# Side-chain swaps in a minibinder against antibiotic biosynthesis monooxygenase

The target is antibiotic biosynthesis monooxygenase.

Target sequence: MILEIATFDIKEQSQTAFIDAFQEAKLVVSKSKGFIGLEFQHCIEIPTKFVVLIQWETLEDHTIGFRESPLFTQWRAILSPHFQNPPIAEHFEIIDSL

Starting binder: QTIAENIAAAGLTEEQFRDLMREPEERMRRVADREGMSPEEREAQLAWMRQAAAYKVSQLPLASLPEEEALAQYRRILRLNPFFQ

This is the structural model for those sequences.
Amino acid sequence: MILEIATFDIKEQSQTAFIDAFQEAKLVVSKSKGFIGLEFQHCIEIPTKFVVLIQWETLEDHTIGFRESPLFTQWRAILSPHFQNPPIAEHFEIIDSL
Amino acid sequence: QTIAENIAAAGLTEEQFRDLMREPEERMRRVADREGMSPEEREAQLAWMRQAAAYKVSQLPLASLPEEEALAQYRRILRLNPFFQ
């Protein structure tokens, strides 16, 4: 199981529109093979900063399966109008848990 | 924030960045062929990928490392994930 953390930098005037667009985008990514779940987070300190945490069965389910599919094209088309800068995604494996 | 500015902020030359992007771009071209993308779609995806990759490397704290080590780490990162996703 892999955690993706994607950090979004959103245009000052687009925050509400981005939140609304995410309601459609989350349904798109949820159709991808290996998708487990997501959380969508808004930074309290920086109003234009958002994070999505997505759990994937494997790294390749995200980096190949989703990213190289028509679902990614849809995801990008829905969300990218609101980006100030390209988002940055990173992947994490579990080291320890309670 | 131009691509050139982001590349420079990462401590990279334009030539070094092109070399780092060779494998990710080749892979994207194979995906574009498989998906039947038009030439316009393919070039737009590649341009966006370069922009996202340049931004990503500009945000990593790797420019202070020895050059050989920094290049190796940039190559590993871009090989795995050249997009923001």

All structures and binding outcomes here are computed predictions, not laboratory measurements.

## 1. Gln1→Glu + Tyr55→Gln

The starting binder cannot be placed reliably on the target, so its N-terminal Gln1 and its Tyr55, in helix 3, have no assignable contacts. What does swapping both do?

The candidate is predicted to bind more weakly, and the start remains the incumbent. Its placement is also uncertain, so contacts cannot explain the result.

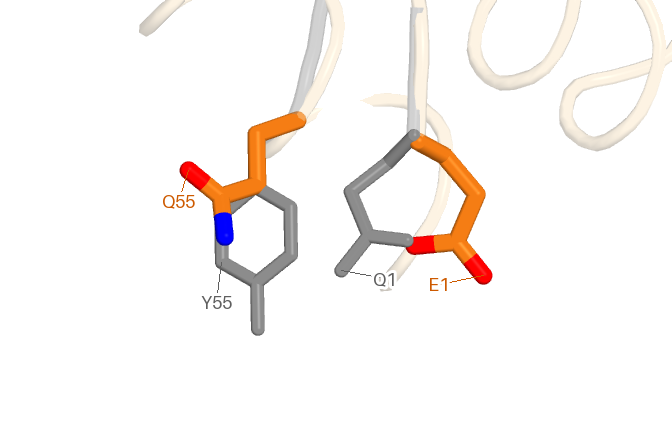
Tyr55→Gln + Gln1→Glu, with the old binder laid onto the new pose: old side chains are gray, new ones orange, and target residues, blue in other close-ups, are too distant to draw. The close-ups each come from a single predicted structure, whose polar contacts are dashed; some don't hold up in repeat predictions, and the text doesn't count them.

## 2. Glu35→Leu + Phe83→Gly

The binder's Glu35, in helix 2, and Phe83, in its C-terminal tail, likewise have no reliable partners. How does losing a charge and a ring affect it?

It is predicted to bind more tightly, and this candidate becomes the incumbent. Leu35 rests against target Ser69 and Pro70, while Gly83 grazes target Pro87. Leucine probably suits the nonpolar proline ring, and glycine may let the tail settle, but either swap could be responsible.

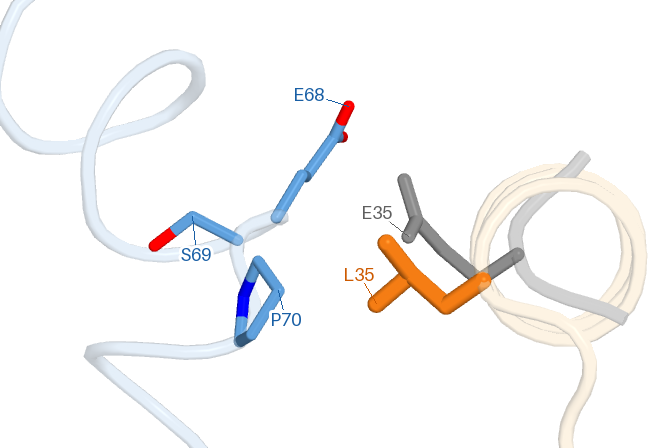
Glu35→Leu beside target Glu68, Ser69 and Pro70.

## 3. Val31→Asn + Trp48→Asp

Val31 in helix 2 touches target Glu68, and Trp48 in helix 3 lies against target Arg76, Phe83 and Pro86. What if both become more polar?

Predicted binding is weaker. Asn31 adds a hydrogen bond to the Glu68 backbone and Asp48 forms a salt bridge with Arg76, but the contacts with Phe83 and Pro86 disappear, as does binder Arg34's salt bridge to Glu68. The new polar bonds apparently do not repay these losses.

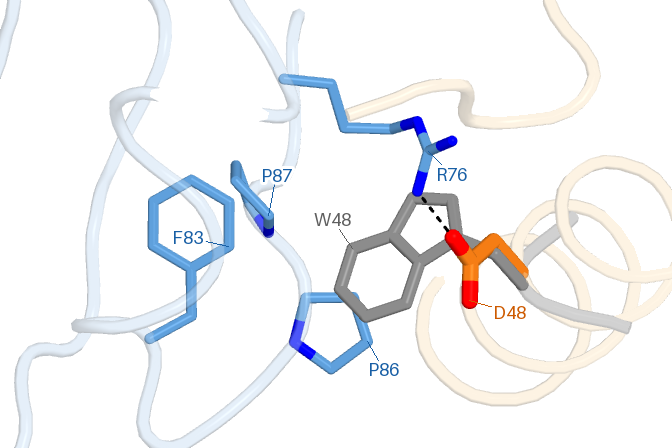
Trp48→Asp with target Arg76, Phe83, Pro86 and Pro87.

## 4. Gln45→Asp + Phe84→Ala

Gln45 in helix 3 touches and hydrogen-bonds to target Arg76, while Phe84 in the tail leans on target Phe72. How do an acid and a methyl group compare?

The candidate is predicted to bind more tightly, so both swaps carry forward. Asp45 makes a salt bridge with Arg76. Ala84 sits against target Pro86 and Pro87, and its backbone hydrogen-bonds to target Arg67. Charge pairing and a closer approach by the tail may both contribute.

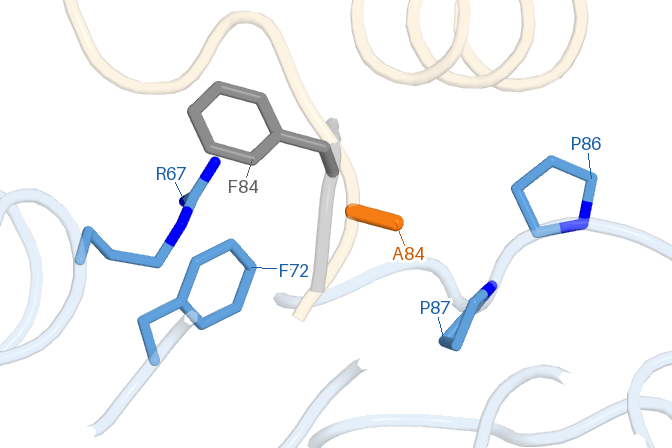
Phe84→Ala among target Arg67, Phe72, Pro86 and Pro87.

## 5. Ala84→Gly + Gln85→Ala

Ala84 contacts target Arg67, Pro86 and Pro87. The terminal Gln85 hydrogen-bonds to target Glu4 and His62 and touches Ala6, His62 and Trp75. What follows from trimming both?

The trimmed binder is predicted to bind more tightly and takes over as incumbent. Gly84 forms a backbone-to-backbone hydrogen bond with Pro87. Ala85 rests on that proline and bonds through its backbone to His62 and Arg67. Binder Lys56, Leu80 and Asn81 also gain packing contacts. Small residues seem to let the main chain itself fit this surface.

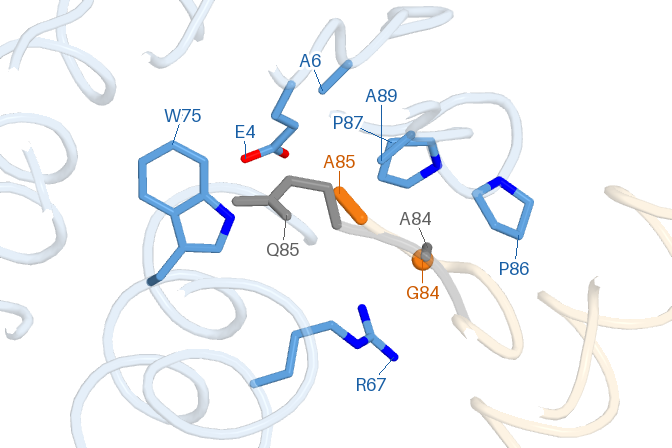
Gln85→Ala + Ala84→Gly with target Glu4, Ala6, Arg67, Trp75, Pro86, Pro87 and Ala89.

## 6. Leu80→Asn + Ala85→Tyr

Leu80 in helix 4 meets target Leu59, and Ala85 engages target His62, Arg67 and Pro87. What do an amide and an aromatic ring bring?

The result is weaker predicted binding. Tyr85 reaches a broad patch including target Glu4, Phe8 and Trp75, but the backbone bonds from positions 84 and 85 vanish, and Asn80 only brushes target Thr63. Wider side-chain contact seems a poor trade for those bonds and the leucine pairing.

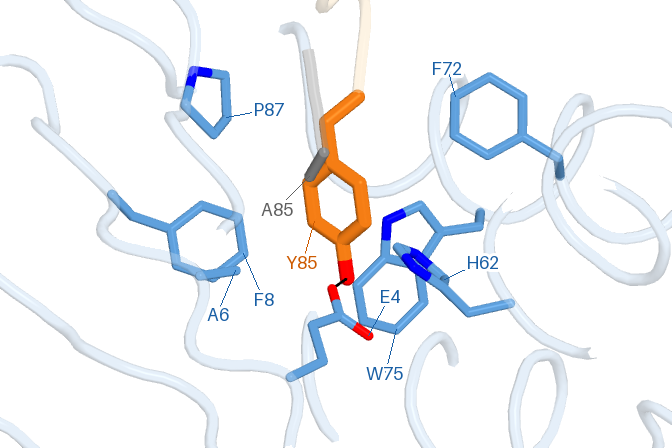
Ala85→Tyr with target Glu4, Ala6, Phe8, His62, Phe72, Trp75 and Pro87.

## 7. Leu35→Val + Gln59→Phe

Leu35 covers target Pro70, and Gln59 in helix 3 touches target Ile88. How do these nonpolar replacements fare?

This candidate is predicted to bind far more weakly. Val35 still reaches Pro70, but Phe59 finds no lasting partner and binder Lys56 also leaves Ile88. Uncovering that isoleucine may matter, though the shorter valine could share the blame.

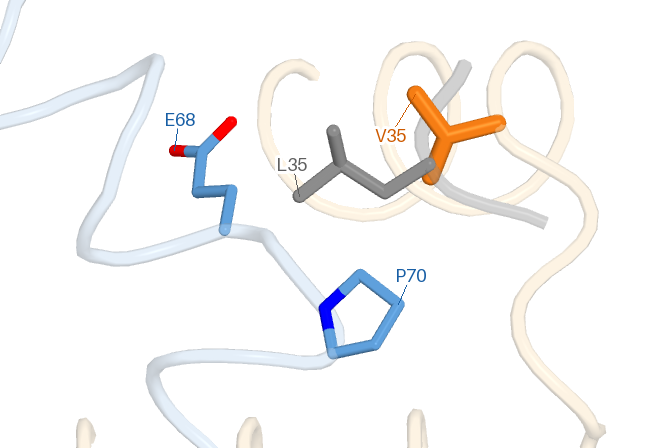
Leu35→Val near target Glu68 and Pro70, with the old binder laid onto the new pose.

## 8. Arg27→Lys + Leu80→Ala

Arg27 in helix 2 forms a salt bridge with target Glu68, and Leu80 touches target Leu59. What happens when each shrinks but keeps its chemical character?

Predicted binding weakens sharply. Lys27 preserves the salt bridge, whereas Ala80 loses Leu59, and binder Ala85 loses its bond to target His62. The leucine may help position the tail, although its effect is not isolated.

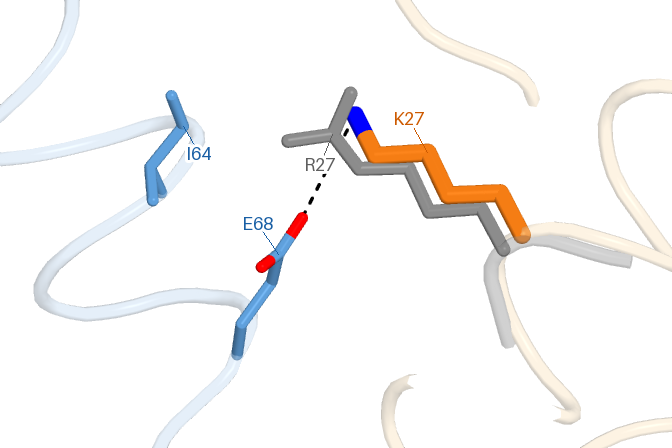
Arg27→Lys beside target Ile64 and Glu68.

## 9. Lys56→Gln + Val57→Ala

In helix 3, Lys56 lies against target Ile88, while Val57 has no consistent target contact. Does shortening them matter?

The candidate is predicted to bind more weakly. Gln56 only skims target Ile88 and Ala89, and binder Leu80 comes off target Leu59. Lysine's long hydrocarbon stem plausibly suits the isoleucine, and Val57 may support the binder's own fold.

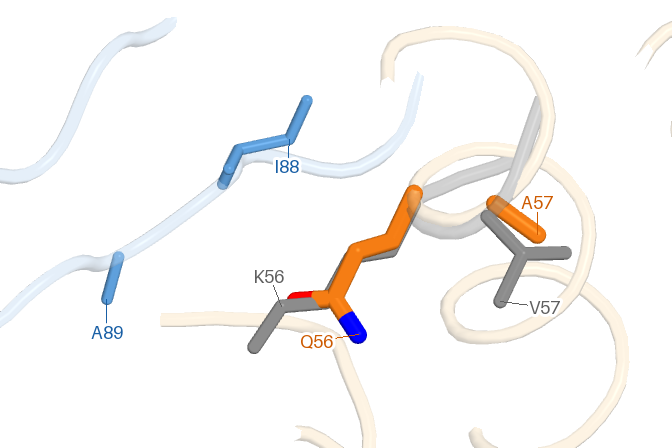
Lys56→Gln + Val57→Ala near target Ile88 and Ala89.

## 10. Leu80→Ile + Gly84→Phe

Leu80 contacts target Leu59, and Gly84 bonds to the backbone of target Pro87. What comes of a leucine isomer and a restored phenylalanine?

Binding is predicted to be weaker than the incumbent's. Ile80 makes only glancing contacts. Phe84 returns to target Phe72, but the Pro87 bond goes, along with binder Ala85's bonds to target His62 and Arg67. The ring probably pulls the tail out of position.

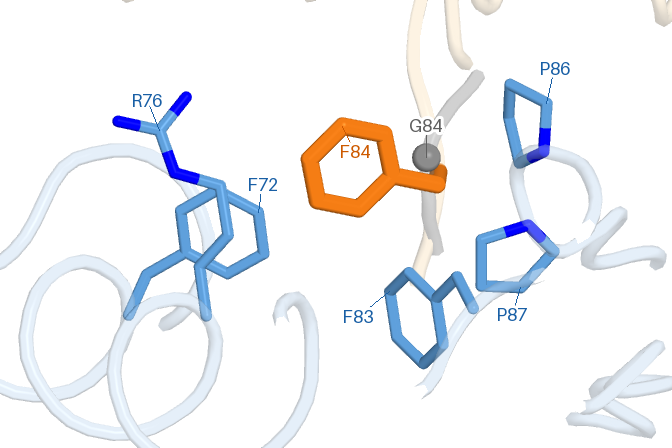
Gly84→Phe with target Phe72, Arg76, Phe83, Pro86 and Pro87.

## 11. Ala52→Val + Gly84→Trp

Ala52 in helix 3 sits on target Pro86, next to the Pro87 that binder Gly84 bonds to. How does added bulk at both sites play out?

The bulkier binder is predicted to bind much more weakly. Val52 keeps Pro86, and Trp84 bonds to target Arg67 and spreads over target Phe72, Arg76, Phe83 and Pro87. However, tail residues 83, 84 and 85 each lose an existing backbone bond, which suggests that crowding disturbs a close fit.

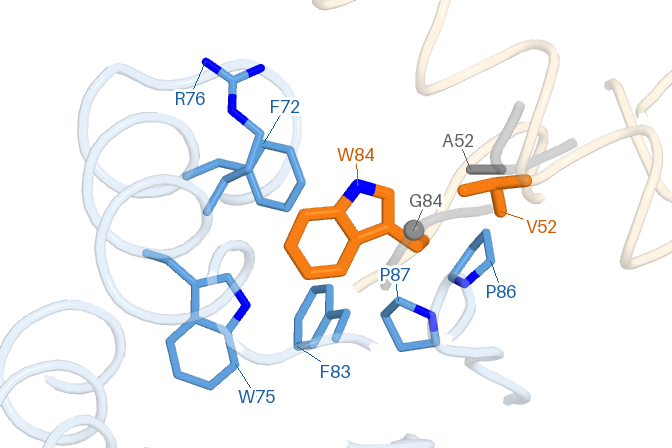
Gly84→Trp + Ala52→Val with target Phe72, Trp75, Arg76, Phe83, Pro86 and Pro87.

## 12. Trp48→Ile + Ala85→Trp

Trp48 lies on target Arg76 and Phe83, while Ala85 contacts target His62, Arg67 and Pro87. What if the tryptophan moves from helix to tail?

The move weakens predicted binding. Ile48 scarcely reaches Arg76, and Trp85 takes over the patch around Arg76 and Phe83. Positions 84 and 85 lose their backbone bonds, so covering this patch from the tail appears to cost the tail its own hold.

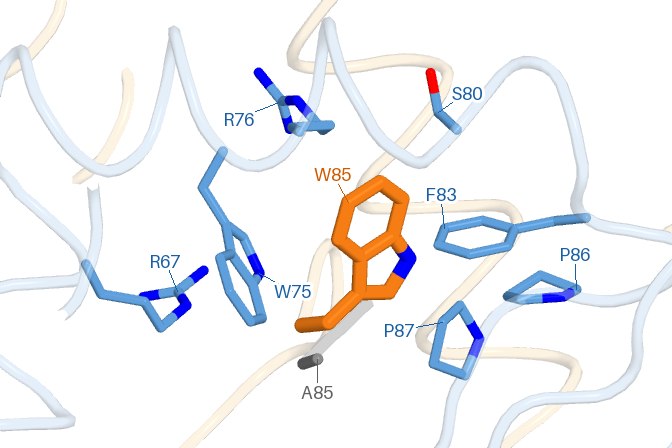
Ala85→Trp with target Arg67, Trp75, Arg76, Ser80, Phe83, Pro86 and Pro87.

## 13. Trp48→Asp + Tyr55→Ile

Trp48 meets target Arg76 and Phe83, and Tyr55 spans target Asn85, Pro86 and Ile88. How does helix 3 manage without these rings?

A large drop in binding strength is predicted. Asp48 touches only Pro86 and Ile55 only Ile88, while binder Lys56 and Gln59 both lose Ile88. Broad aromatic faces probably cover this surface in a way that smaller side chains cannot.

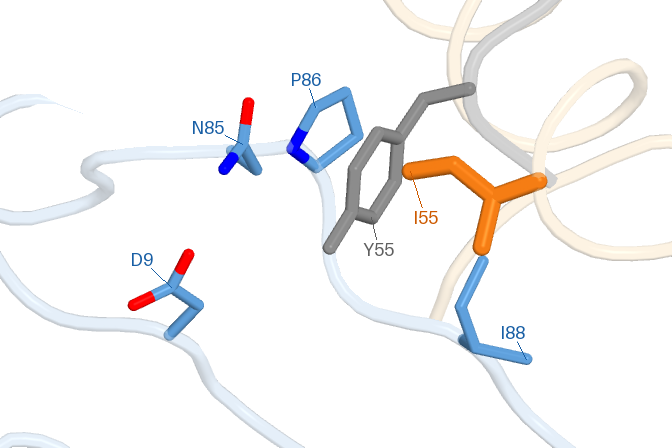
Tyr55→Ile near target Asp9, Asn85, Pro86 and Ile88.

## 14. Ala52→Ile + Asn81→Leu

Ala52 touches target Pro86, and Asn81 in the tail rests against target Arg67 and hydrogen-bonds to it. What do larger hydrophobic residues do here?

The candidate is predicted to bind far more weakly. Leu81, lacking an amide, holds no steady contact. Ile52 reaches Pro86 and target Ile88, but binder Tyr55 loses target Asn85 and Pro86. As with valine, branching at position 52 may disturb the seating of helix 3.

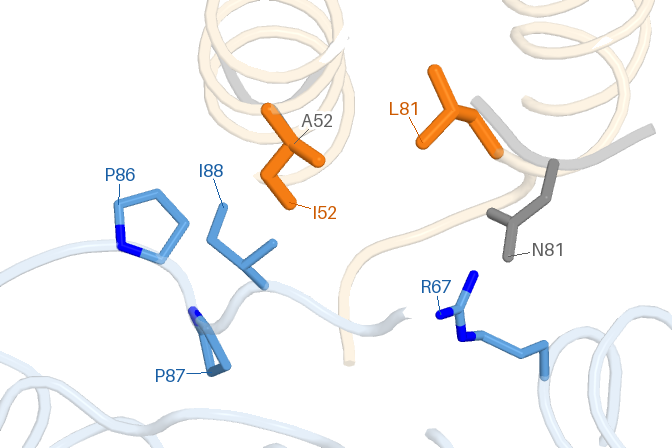
Ala52→Ile + Asn81→Leu near target Arg67, Pro86, Pro87 and Ile88, with the old binder laid onto the new pose.

## 15. Tyr55→Ser + Gly83→Glu

Tyr55 covers target Asn85, Pro86 and Ile88, and the backbone of Gly83 bonds to target Arg67. What is the net effect of removing a ring and adding an acid?

Predicted binding is much weaker. Glu83 forms a salt bridge with Arg67, but Ser55 hardly reaches Ile88, and binder Gln59, Leu80 and Asn81 lose packing. The missing tyrosine is a likely cause, consistent with the glutamine and isoleucine candidates at that position.

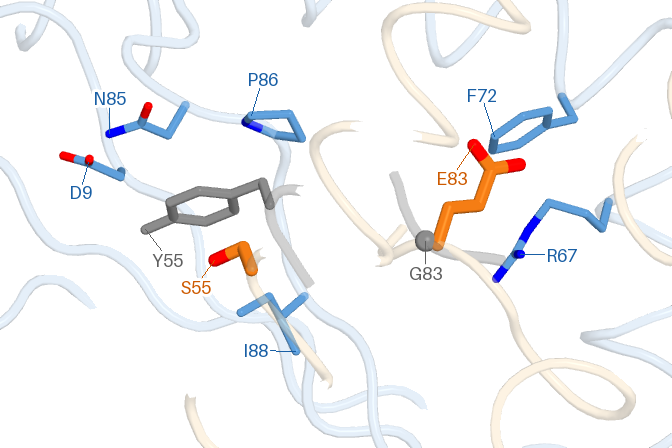
Gly83→Glu + Tyr55→Ser with target Asp9, Arg67, Phe72, Asn85, Pro86 and Ile88.

## 16. Leu35→Arg + Gly84→Met

Leu35 rests on target Pro70, and Gly84 bonds to target Pro87. How do long, flexible side chains compare?

This binder is predicted to bind more weakly. Arg35 keeps Pro70 and adds hydrogen bonds to target Thr73 and the Ser69 backbone. Met84 touches target Arg67 and Phe72, but positions 83 and 84 lose their backbone bonds, which may outweigh the gains.

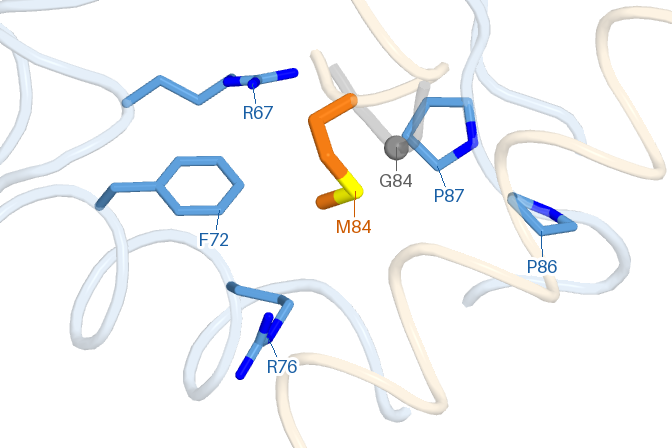
Gly84→Met among target Arg67, Phe72, Arg76, Pro86 and Pro87.

## 17. Gln51→Tyr + Gly84→Ile

Gln51 in helix 3 just brushes target Pro86, while Gly84 holds the backbone of target Pro87. What do a ring and a branched side chain change?

Weaker binding is predicted, and the incumbent stands. Tyr51 settles on Pro86, but Ile84 gives up the Pro87 bond for faint contact with target Arg67 and Phe72, and binder Asn81 loses its bond to Arg67. Again, the tail seems to need glycine's small size or flexibility.

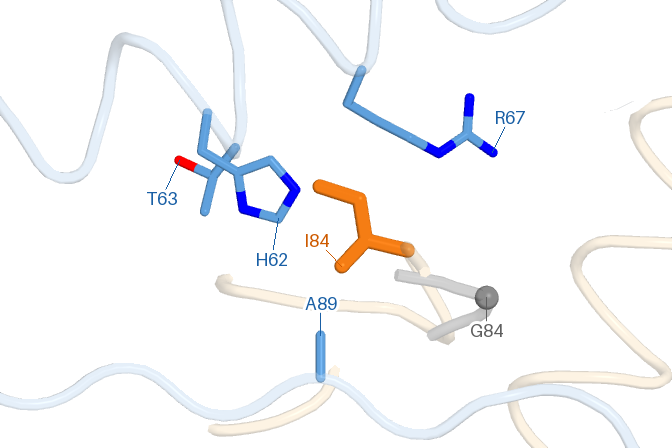
Gly84→Ile near target His62, Thr63, Arg67 and Ala89, with the old binder laid onto the new pose.

## The final design and what the target wants

The best design is candidate 5, which is predicted to bind far more tightly than the start and has a confidently modelled interface. Its net changes are Glu35→Leu + Gln45→Asp + Phe83→Gly + Phe84→Gly + Gln85→Ala.

Final binder: QTIAENIAAAGLTEEQFRDLMREPEERMRRVADRLGMSPEEREADLAWMRQAAAYKVSQLPLASLPEEEALAQYRRILRLNPGGA

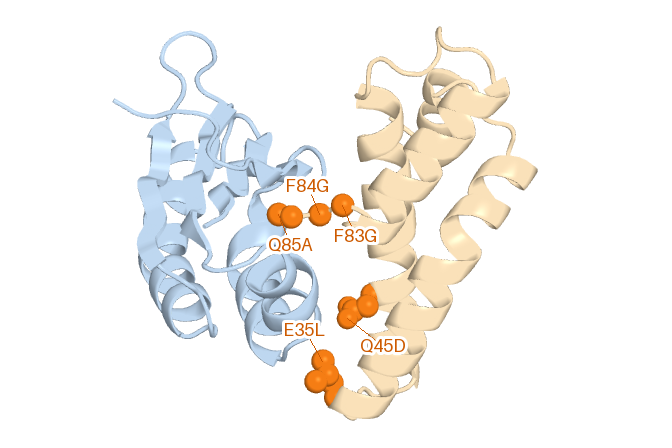
The final complex, with the target pale blue, the binder pale orange and side chains that differ from the start as orange spheres.

Because every candidate carries paired swaps, preferences at single positions are inferences. The most consistent is for a small-residue tail, Gly83, Gly84 and Ala85, whose backbone bonds to target His62, Arg67 and Pro87. Just before it, the predictions favor leucine at 80 against target Leu59 and asparagine at 81 against Arg67.

On helix 3, they favor aromatic Trp48 over target Arg76 and Phe83, aromatic Tyr55 over target Asn85, Pro86 and Ile88, and a small Ala52 between them. Acidic Asp45 pairs with Arg76, and the long side chains of binder Lys56 and Gln59 cover Ile88. On helix 2, basic Arg27 and Arg34 join Val31 around target Glu68, while nonpolar Leu35 covers target Pro70.

The predictions argue against enlarging positions 52 or 83 to 85, removing the rings at 48 and 55, or replacing Leu80. They also disfavor extra salt bridges and side-chain contacts that come at the expense of aromatic packing or the tail's backbone hydrogen bonds.